Designing a nanobody against a BrnT family toxin

The target is a BrnT family toxin from Sessilibacter corallicola: MSVEDLEFEWDEDKNTVNIFKHGIDFWDAIYIWSDPIRQERYDIEHSNSNEDRWQTIGVSRFGVLMVVYTDKVNFEESDIRIISARKAESHEVKQYQTMTYSNGAML

The starting nanobody, numbered sequentially along the chain like the target, is: QVQLVESGGGLVQAGDSLRLSCAASGRTSSLAVMAWFRQAPGKEREFVAAINARYDTTYYADSVRGRFTISKDNAKNTVNLRMNSLKSEDTAIYYCAASTEFYSRLVGSESLYQYWGQGTQVTVSS

Predicted starting complex, target first:
């Protein structure tokens, strides 16, 4: 599944704040969906009965990013709302690299 | 929380086909991946097949590739395993598993999976 197959949306005020705080434009962040080894994790701490939040880690031209999004997947279409995007922290980069490169195996 | 219940096991002859189903209930929107594992008597539990719960990407163990097909029915929150050309070596307890995390490299690893069903017996007589 690549960026061309998905519909993305976001609040432009949140994107403005995200650029100011993290230096990452959501327009640039969506391209981690083209990373074939992008990782996904359900965000149990920030999800509730009204909203399922997800964390995803993938590579971009800015390096490895961590993106928080909500997935309003209805069964007829995919719809991804970006909440925040930042560069991955060093421990997150190490985890991403470990899951991608191990002895005797390449993805 | 997520609960998984397998069904469809039974006794069949070599060469026959069989379809297993895994029904998921609870907070199923939190699932990233669902999979089938199996355990033959006296052996370690092994990976059979997996499907990304949000996309159509599928993964298979080499021993079943081309014979088994994993699929998902989103309307019923079920994952199916269609098993064709069954062999005596396919005799095992088949387990459904699921995780809230997806790492493509780890889909064959038991450690990825947080939720497990009780298992359903498949016996293939020669």
């Amino acid at each position: 599944m690549s960026v061309e197959d998905l519909e993305f949306e976001w609040d432009e005020d949140k994107n403005t704040v995200n650029i100011f705080k993290h230096g990452i434009d959501f327009w640039d962040a969506i391209y981690i969906w083209s990373d074939p080894i992008r990782q996904e994790r359900y965000d149990i701490e920030h999800s509730n009965s009204n909203e399922d939040r997800w964390q995803t880690i993938g590579v971009s031209r800015f390096g490895v990013l961590m993106v928080v999004y909500t997935d309003k997947v209805n069964f007829e279409e995919s719809d991804i709302r970006i909440i925040s995007a930042r560069k991955a922290e060093s421990h997150e980069v190490k985890q991403y690299q470990t899951m991608t490169y191990s002895n005797g195996a390449m993805l | 929380q997520v609960q998984l219940v397998e069904s469809g096991g039974g006794l069949v002859q070599a060469g026959d086909s069989l379809r297993l189903s895994c029904a998921a209930s609870g907070r199923t929107s939190s699932l990233a991946v669902m999979a089938w594992f199996r355990q033959a008597p006296g052996k370690e539990r092994e990976f059979v097949a997996a499907i990304n719960a949000r996309y159509d990407t599928t993964y298979y163990a080499d021993s079943v590739r081309g014979r088994f097909t994993i699929s998902k029915d989103n309307a019923k929150n079920t994952v199916n395993l269609r098993m064709n050309s069954l062999k005596s070596e396919d005799t095992a307890i088949y387990y459904c598993a699921a995780s809230t995390e997806f790492y493509s490299r780890l889909v064959g690893s038991e450690s990825l999976y947080q939720y497990w069903g009780q298992g359903t017996q498949v016996t293939v007589s020669s």

Every structure and every change in binding described here comes from a computational model judging predicted interfaces, and none is measured.

What happens when the nanobody takes the mutation L106Q, in CDR3, where the leucine rests against target M99? The candidate is more likely to bind, by the model, and becomes the parent sequence. Glutamine still touches M99, so the contacts do not explain the gain, though a polar tip may suit a partly exposed position.

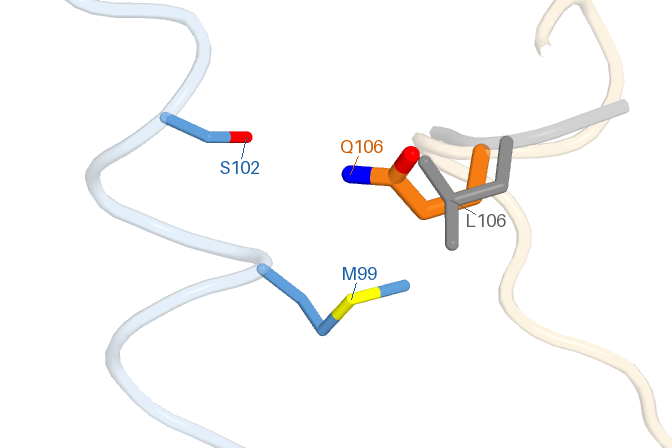
L106Q is shown with target M99 and S102, with the old side chain in gray, the new one in orange and the target's residues in blue. Dashes in these pictures mark polar contacts in a single prediction; only those that persist from model to model count as bonds in the text.

Binder T57, in CDR2, has no lasting contact with the target. How does T57F fare? The mutation is expected to hurt, and it is dropped. The phenylalanine does reach target M1, but a large ring may crowd the loop around it. An added contact is not necessarily a gain.

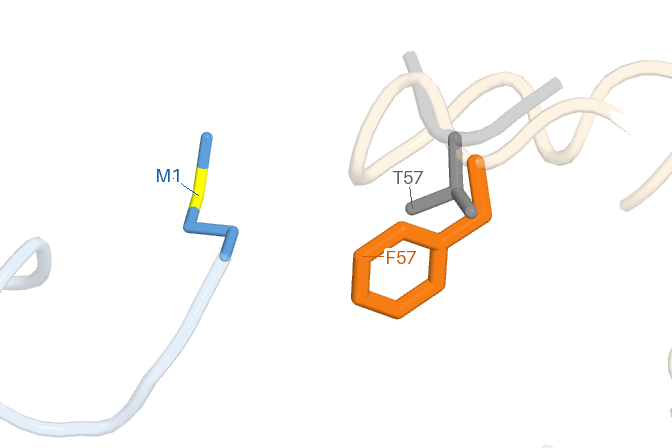
T57F is shown with target M1.

What about S29A together with F102N? Binder S29, in CDR1, hydrogen-bonds to target D52, while F102, in CDR3, makes a backbone-to-backbone hydrogen bond with target E40. Predicted binding is sharply reduced, and the parent sequence stays. The model cannot place this candidate reliably, so there are no new contacts to read. Losing the serine hydroxyl, the aromatic ring or both could be responsible.

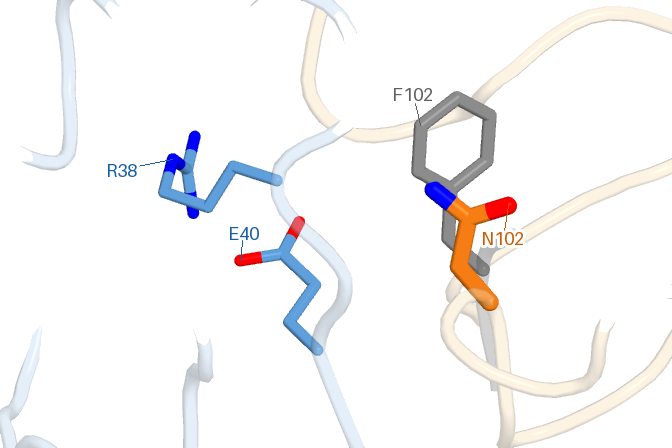
F102N is shown with target R38 and E40.

Binder Y103, in CDR3, lies against target Q39 and M99 and hydrogen-bonds to R41 and Q95. What does Y103N do? Predicted binding is improved, and the mutation joins L106Q in the parent sequence. The asparagine keeps only the contact with Q39, so the gain is not evident from the contacts. Perhaps a smaller side chain lets CDR3 settle more comfortably on the target.

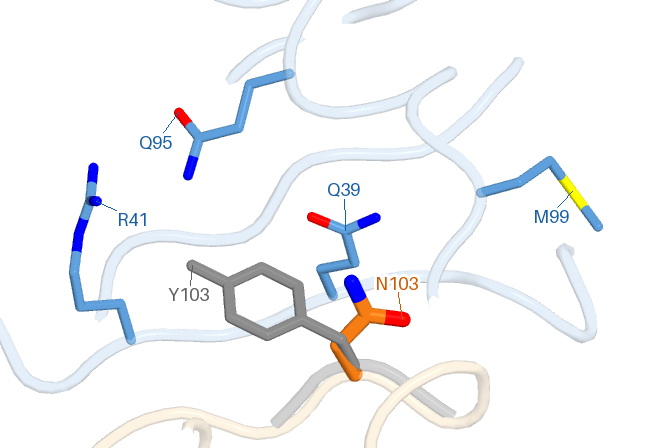
Y103N is shown with target Q39, R41, Q95 and M99.

How does the nanobody respond to Y55R with F102V? Y55, in CDR2, touches target M1, and F102 has its backbone bond to target E40. The candidate is much less likely to bind, by the model, and is set aside. No dependable binding arrangement emerges. Arginine brings a charge close to a nonpolar methionine, and valine replaces a broad ring with a short branch, but their effects cannot be separated.

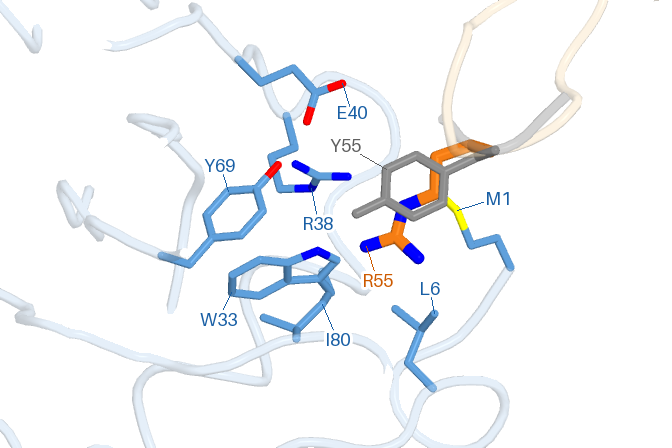
Y55R is shown on the earlier design's pose, with target residues including M1, L6, W33, R38 and I80.

Binder R27, in CDR1, hydrogen-bonds to target Y42 and the backbone of N48, and forms a salt bridge with D52. Binder R105, in CDR3, leans on target I37. What follows from R27L plus R105H? The pair is expected to hurt badly, and neither is kept. The nanobody shifts on the target, and L27 only grazes Y42 and I44. H105 touches I37 and M99, and binder E101 gains a contact with target S102. Leucine cannot make the polar bonds of R27, which is one plausible cause, though the histidine may contribute too.

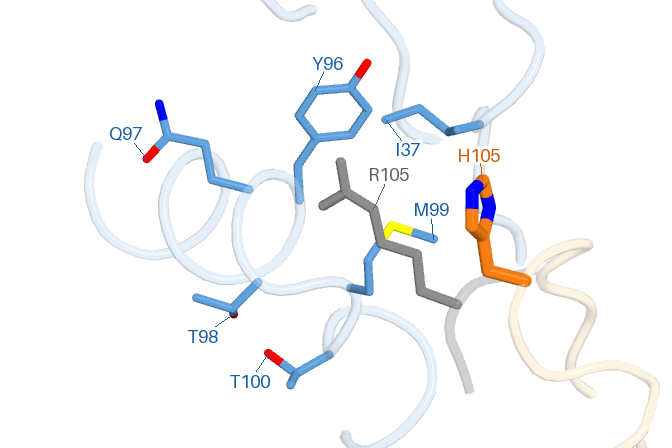
R105H is shown with target I37 and the stretch from Y96 to T100.

What does Y55F do, removing only the hydroxyl from the binder tyrosine that touches target M1? Predicted binding is essentially unchanged, and the parent sequence keeps its tyrosine. The phenylalanine meets target L6 and I80 as well as M1, and binder S104 and R105 gain hydrogen bonds to the backbone of target P36 and Y96, respectively. The hydroxyl seems dispensable, yet these extra contacts bring no clear advantage.

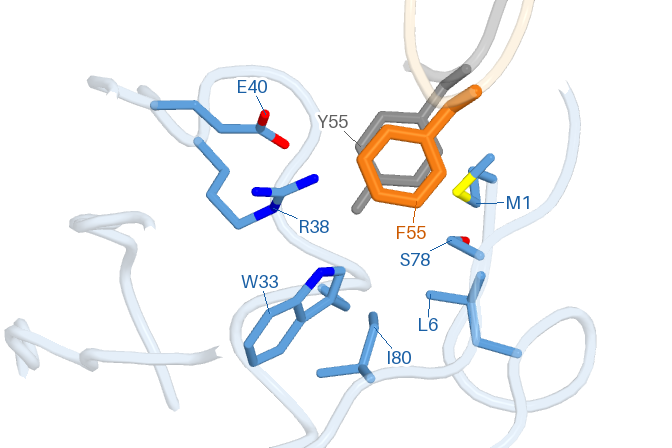
Y55F is shown with target residues including M1, L6, W33 and I80.

And if Y55F comes with T57G? In the parent sequence, Y55 touches target M1 and T57 has no persistent partner. Predicted binding is greatly improved, and both mutations are carried forward. F55 now nestles among target M1, L6, W33, R38, E40 and I80. Binder D56 gains a contact with M1, while binder R27 loses its salt bridge to target D52.

G57 itself makes no lasting contact. Since Y55F alone changes little, the glycine appears to make the difference, perhaps by letting CDR2 bend so that the ring seats more fully in a largely nonpolar pocket. That would also fit the poorer result with bulky F57. T57G is not tried alone, so its benefit may depend on F55.

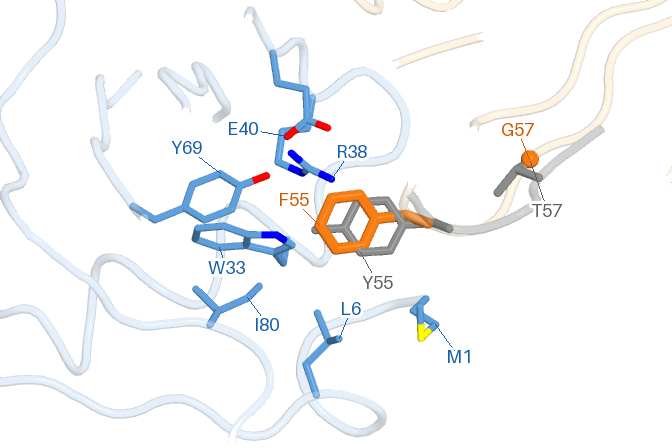
Y55F and T57G are shown with target residues including M1, L6, W33, R38, E40 and I80.

What comes of L31F combined with R105W? Binder L31, in CDR1, only brushes target W54. R105 now hydrogen-bonds to the backbone of target Y96 and T98 and lies against M99. The model finds this candidate far less likely to bind, and it is discarded. F31 still just skims W54, and W105 keeps M99 but loses the hydrogen bonds. Binder F55 also trades target R38 and E40 for Y69. The lost bonds and the disturbed pocket may both matter, but neither mutation can be singled out.

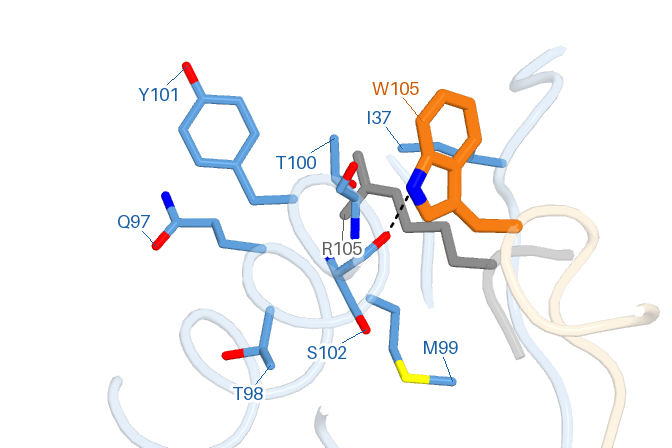
R105W is shown with target residues including I37, T98 and M99.

Binder R54, in CDR2, forms salt bridges with target E40 and D71, rests on W54 and hydrogen-bonds to Y69, while binder S29 bonds to target D52. What is the effect of S29W with R54M? They are expected to hurt severely, and the parent sequence stands. The model finds no trustworthy placement. Methionine has no charge to offer the acidic residues, and tryptophan is far larger than serine, so either could upset the fit.

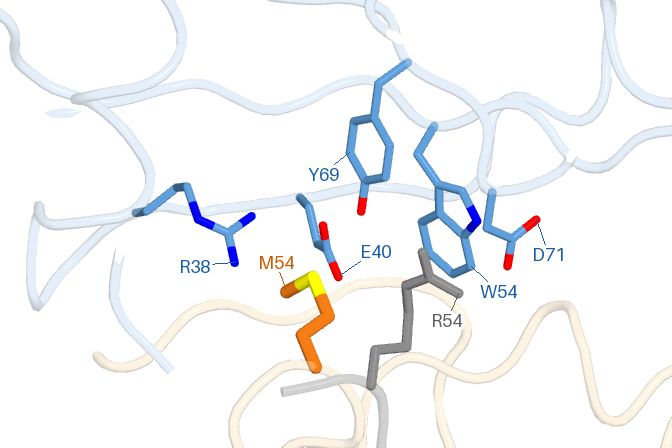
R54M is shown on the earlier design's pose, with target R38, E40, W54, Y69 and D71.

How does S29F fare on its own, replacing the binder serine that hydrogen-bonds to target D52? Predicted binding is reduced, so the serine stays. The ring lies against target Y42 and D52 but cannot replace that bond. A small hydrogen-bond donor probably suits the aspartate better, which also fits the earlier candidates carrying alanine or tryptophan here.

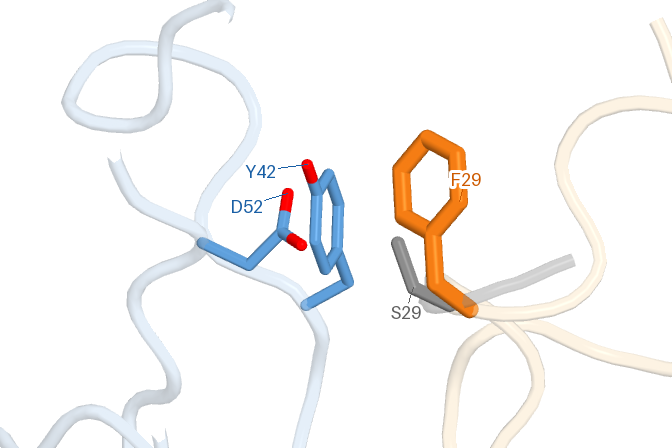
S29F is shown with target Y42 and D52.

What if R105D reverses the charge of the binder residue that touches target M99 and bonds to the backbone of Y96 and T98? The candidate is less likely to bind, by the model, and is not kept. Aspartate touches target M99, T100 and Y101 but makes neither hydrogen bond. Backbone carbonyls near the end of a helix, where Y96 sits, generally welcome a positive donor, and aspartate offers the opposite.

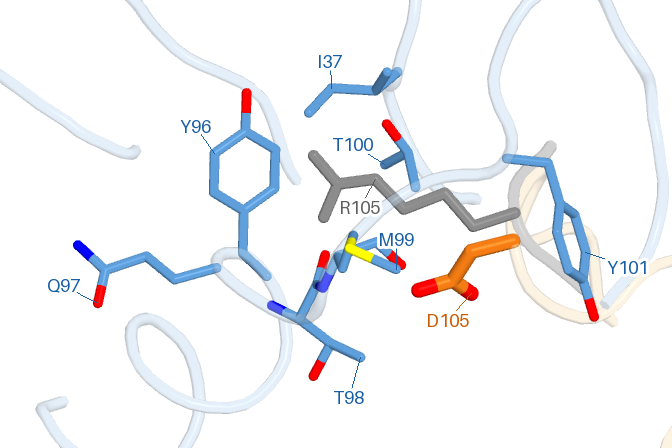
R105D is shown with target residues including Y96, T98, M99, T100 and Y101.

With R105I, a branched nonpolar side chain faces the same target residues, Y96, T98 and M99. What is the result? This mutation is expected to hurt, and arginine remains. Isoleucine touches target I37 and M99, and binder Q106 picks up M99, but the backbone bonds vanish and binder F55 loses target R38. Nonpolar contact apparently does not repay the lost bonds.

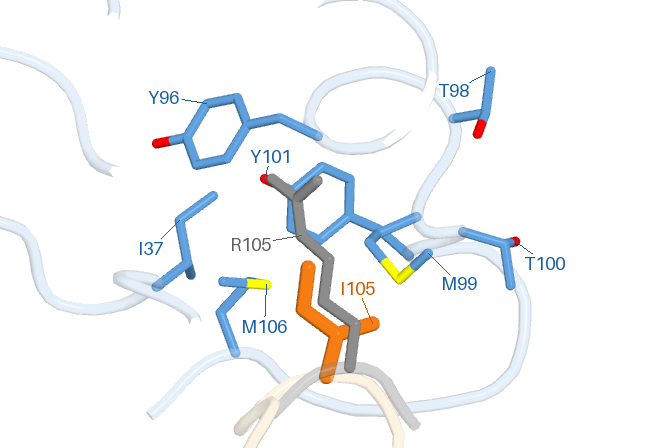
R105I is shown with target residues including I37, Y96, T98 and M99.

How does the neutral, polar R105N compare with the arginine that bonds to target Y96 and T98 and leans on M99? Predicted binding is reduced, leaving the parent sequence as it is. Asparagine retains only the M99 contact. It can donate hydrogen bonds, but it is uncharged and probably too short to reach the same partners.

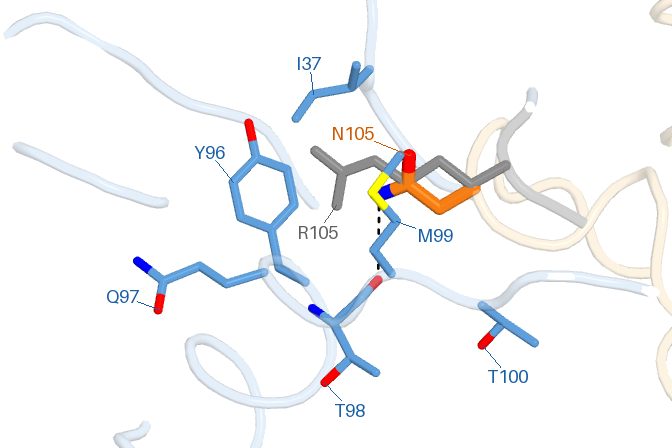
R105N is shown with target I37 and the stretch from Y96 to T100.

Binder D56, in CDR2, touches target M1 and hydrogen-bonds to its backbone. What does D56Y bring? By the model, the candidate is less likely to bind, and it is left behind. Tyrosine still rests on M1, but the hydrogen bond is gone. The small carboxylate may help hold the start of the target chain beside F55 in a way that a ring cannot.

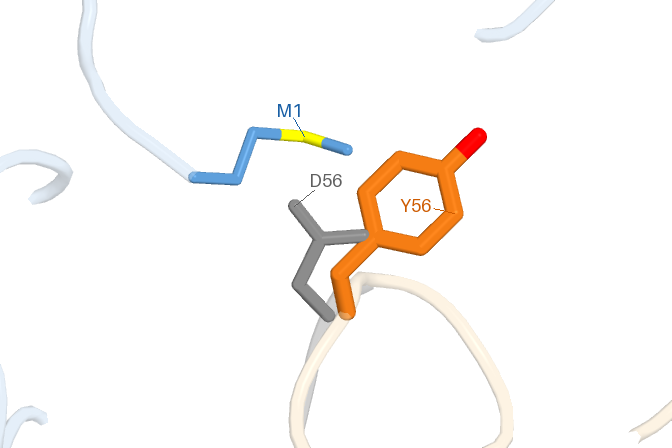
D56Y is shown with target M1.

Binder F102 bonds to target E40 through its backbone. What happens when F102L changes the side chain? Predicted binding is strongly reduced, and phenylalanine is retained. The backbone bond survives, but binder F55 loses its contacts with target W33, R38 and E40. The F102 ring therefore seems to support the fit of CDR2, a role its own target contact does not reveal. This may also be part of the trouble with the earlier candidates carrying asparagine or valine here.

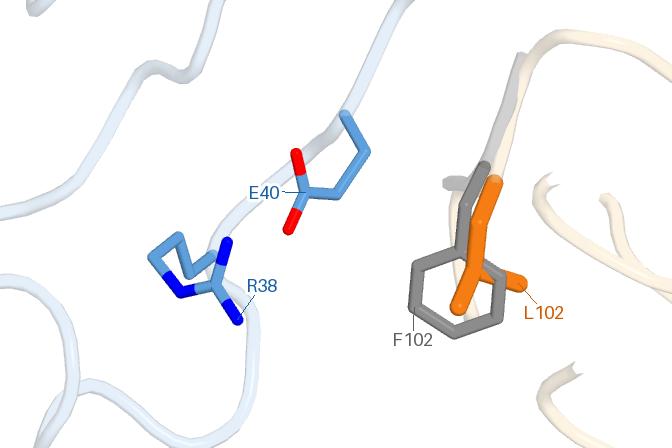
F102L is shown with target R38 and E40.

R105M puts a long, flexible, uncharged side chain where the binder's arginine meets target Y96, T98 and M99. How does that turn out? The change is expected to hurt and is not adopted. Methionine instead touches target I37 and N103, and its backbone hydrogen-bonds to the latter. The bonds to Y96 and T98 are lost, suggesting that length without arginine's polar tip is not enough.

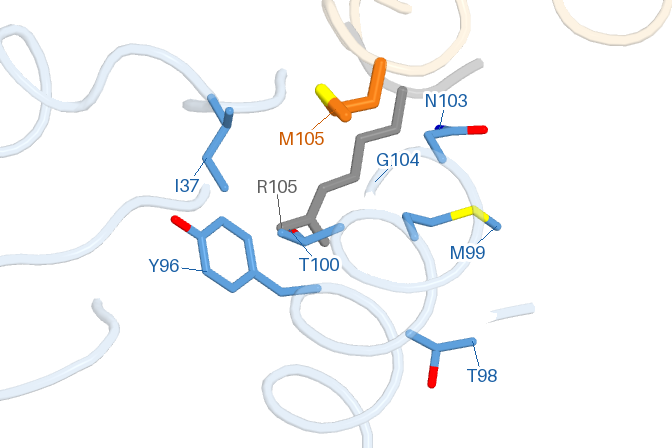
R105M is shown with target residues including I37, Y96, T98, M99 and N103.

What about R105F, an aromatic ring in place of the arginine that touches target M99 and bonds to Y96 and T98? The model makes this candidate much less likely to bind, and it is dropped. The ring contacts target I37 and M99 without either hydrogen bond. Binder N103 gains a bond to the backbone of target M99, while binder F55 loses target E40. Rigid bulk may add a poor fit to the cost of the missing bonds, which would agree with the tryptophan candidate.

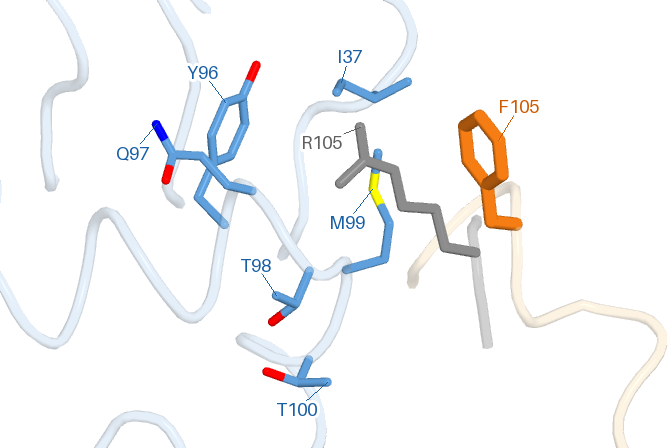
R105F is shown with target I37 and the stretch from Y96 to T100.

How do L31K and R54K fare together? Binder L31 lightly brushes target W54, and binder R54 engages target E40, D71, W54 and Y69. Predicted binding is greatly reduced, and the parent sequence is unaltered. The model cannot settle on a reliable placement. Lysine keeps the charge at position 54 but lacks arginine's flat, branched tip, which can bond to several partners at once. That may explain the loss, although the new charge at position 31 could also be to blame.

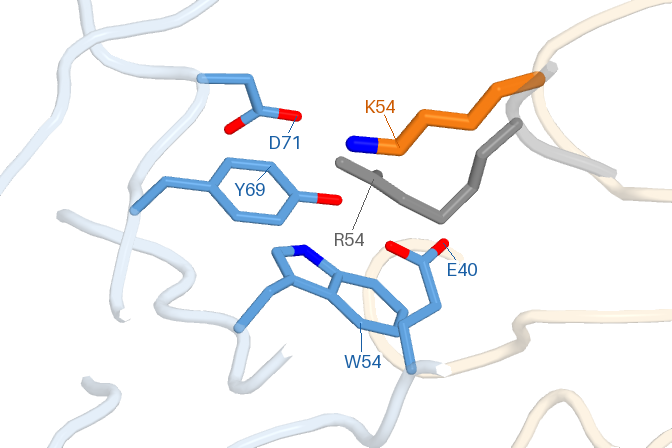
R54K is shown on the earlier design's pose, with target E40, W54, Y69 and D71.

The best design overall carries Y55F, T57G, Y103N and L106Q. By the model, it is far more likely to bind than the starting nanobody, and its interface is predicted with confidence.

Its sequence is: QVQLVESGGGLVQAGDSLRLSCAASGRTSSLAVMAWFRQAPGKEREFVAAINARFDGTYYADSVRGRFTISKDNAKNTVNLRMNSLKSEDTAIYYCAASTEFNSRQVGSESLYQYWGQGTQVTVSS

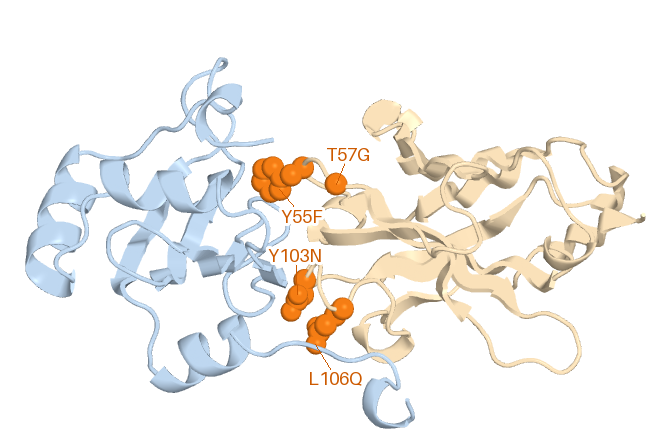
The whole final complex is shown with the target in pale blue, the binder in pale orange and the side chains that differ from the start as orange spheres.

So what does this target want from a binder? In CDR2, the predictions favor phenylalanine at 55, seated among target M1, L6, W33, R38, E40 and I80, together with glycine at 57 and an aspartate at 56 that bonds to the backbone of M1. Arginine at 54 pairs with target E40 and D71 and looks worth keeping, though it is only ever replaced alongside another mutation.

In CDR3, binder T100 and F102 pair through their backbones with the target strand at Y42 and E40. The predictions favor the phenylalanine ring at 102, arginine at 105 for the backbone of target Y96 and T98, and the polar amides of asparagine at 103 and glutamine at 106. In CDR1, they favor a small donor, serine, at 29 facing target D52. R27 hydrogen-bonds to target Y42, though its importance is not tested alone.

The predictions argue against large rings at binder positions 29, 56, 57 and 105, against trimming the ring at 102, and against exchanging a well-placed hydrogen bond for nonpolar contact. They also favor leaving the fit of F55 intact, since several candidates that are expected to bind less well loosen it through mutations in other loops.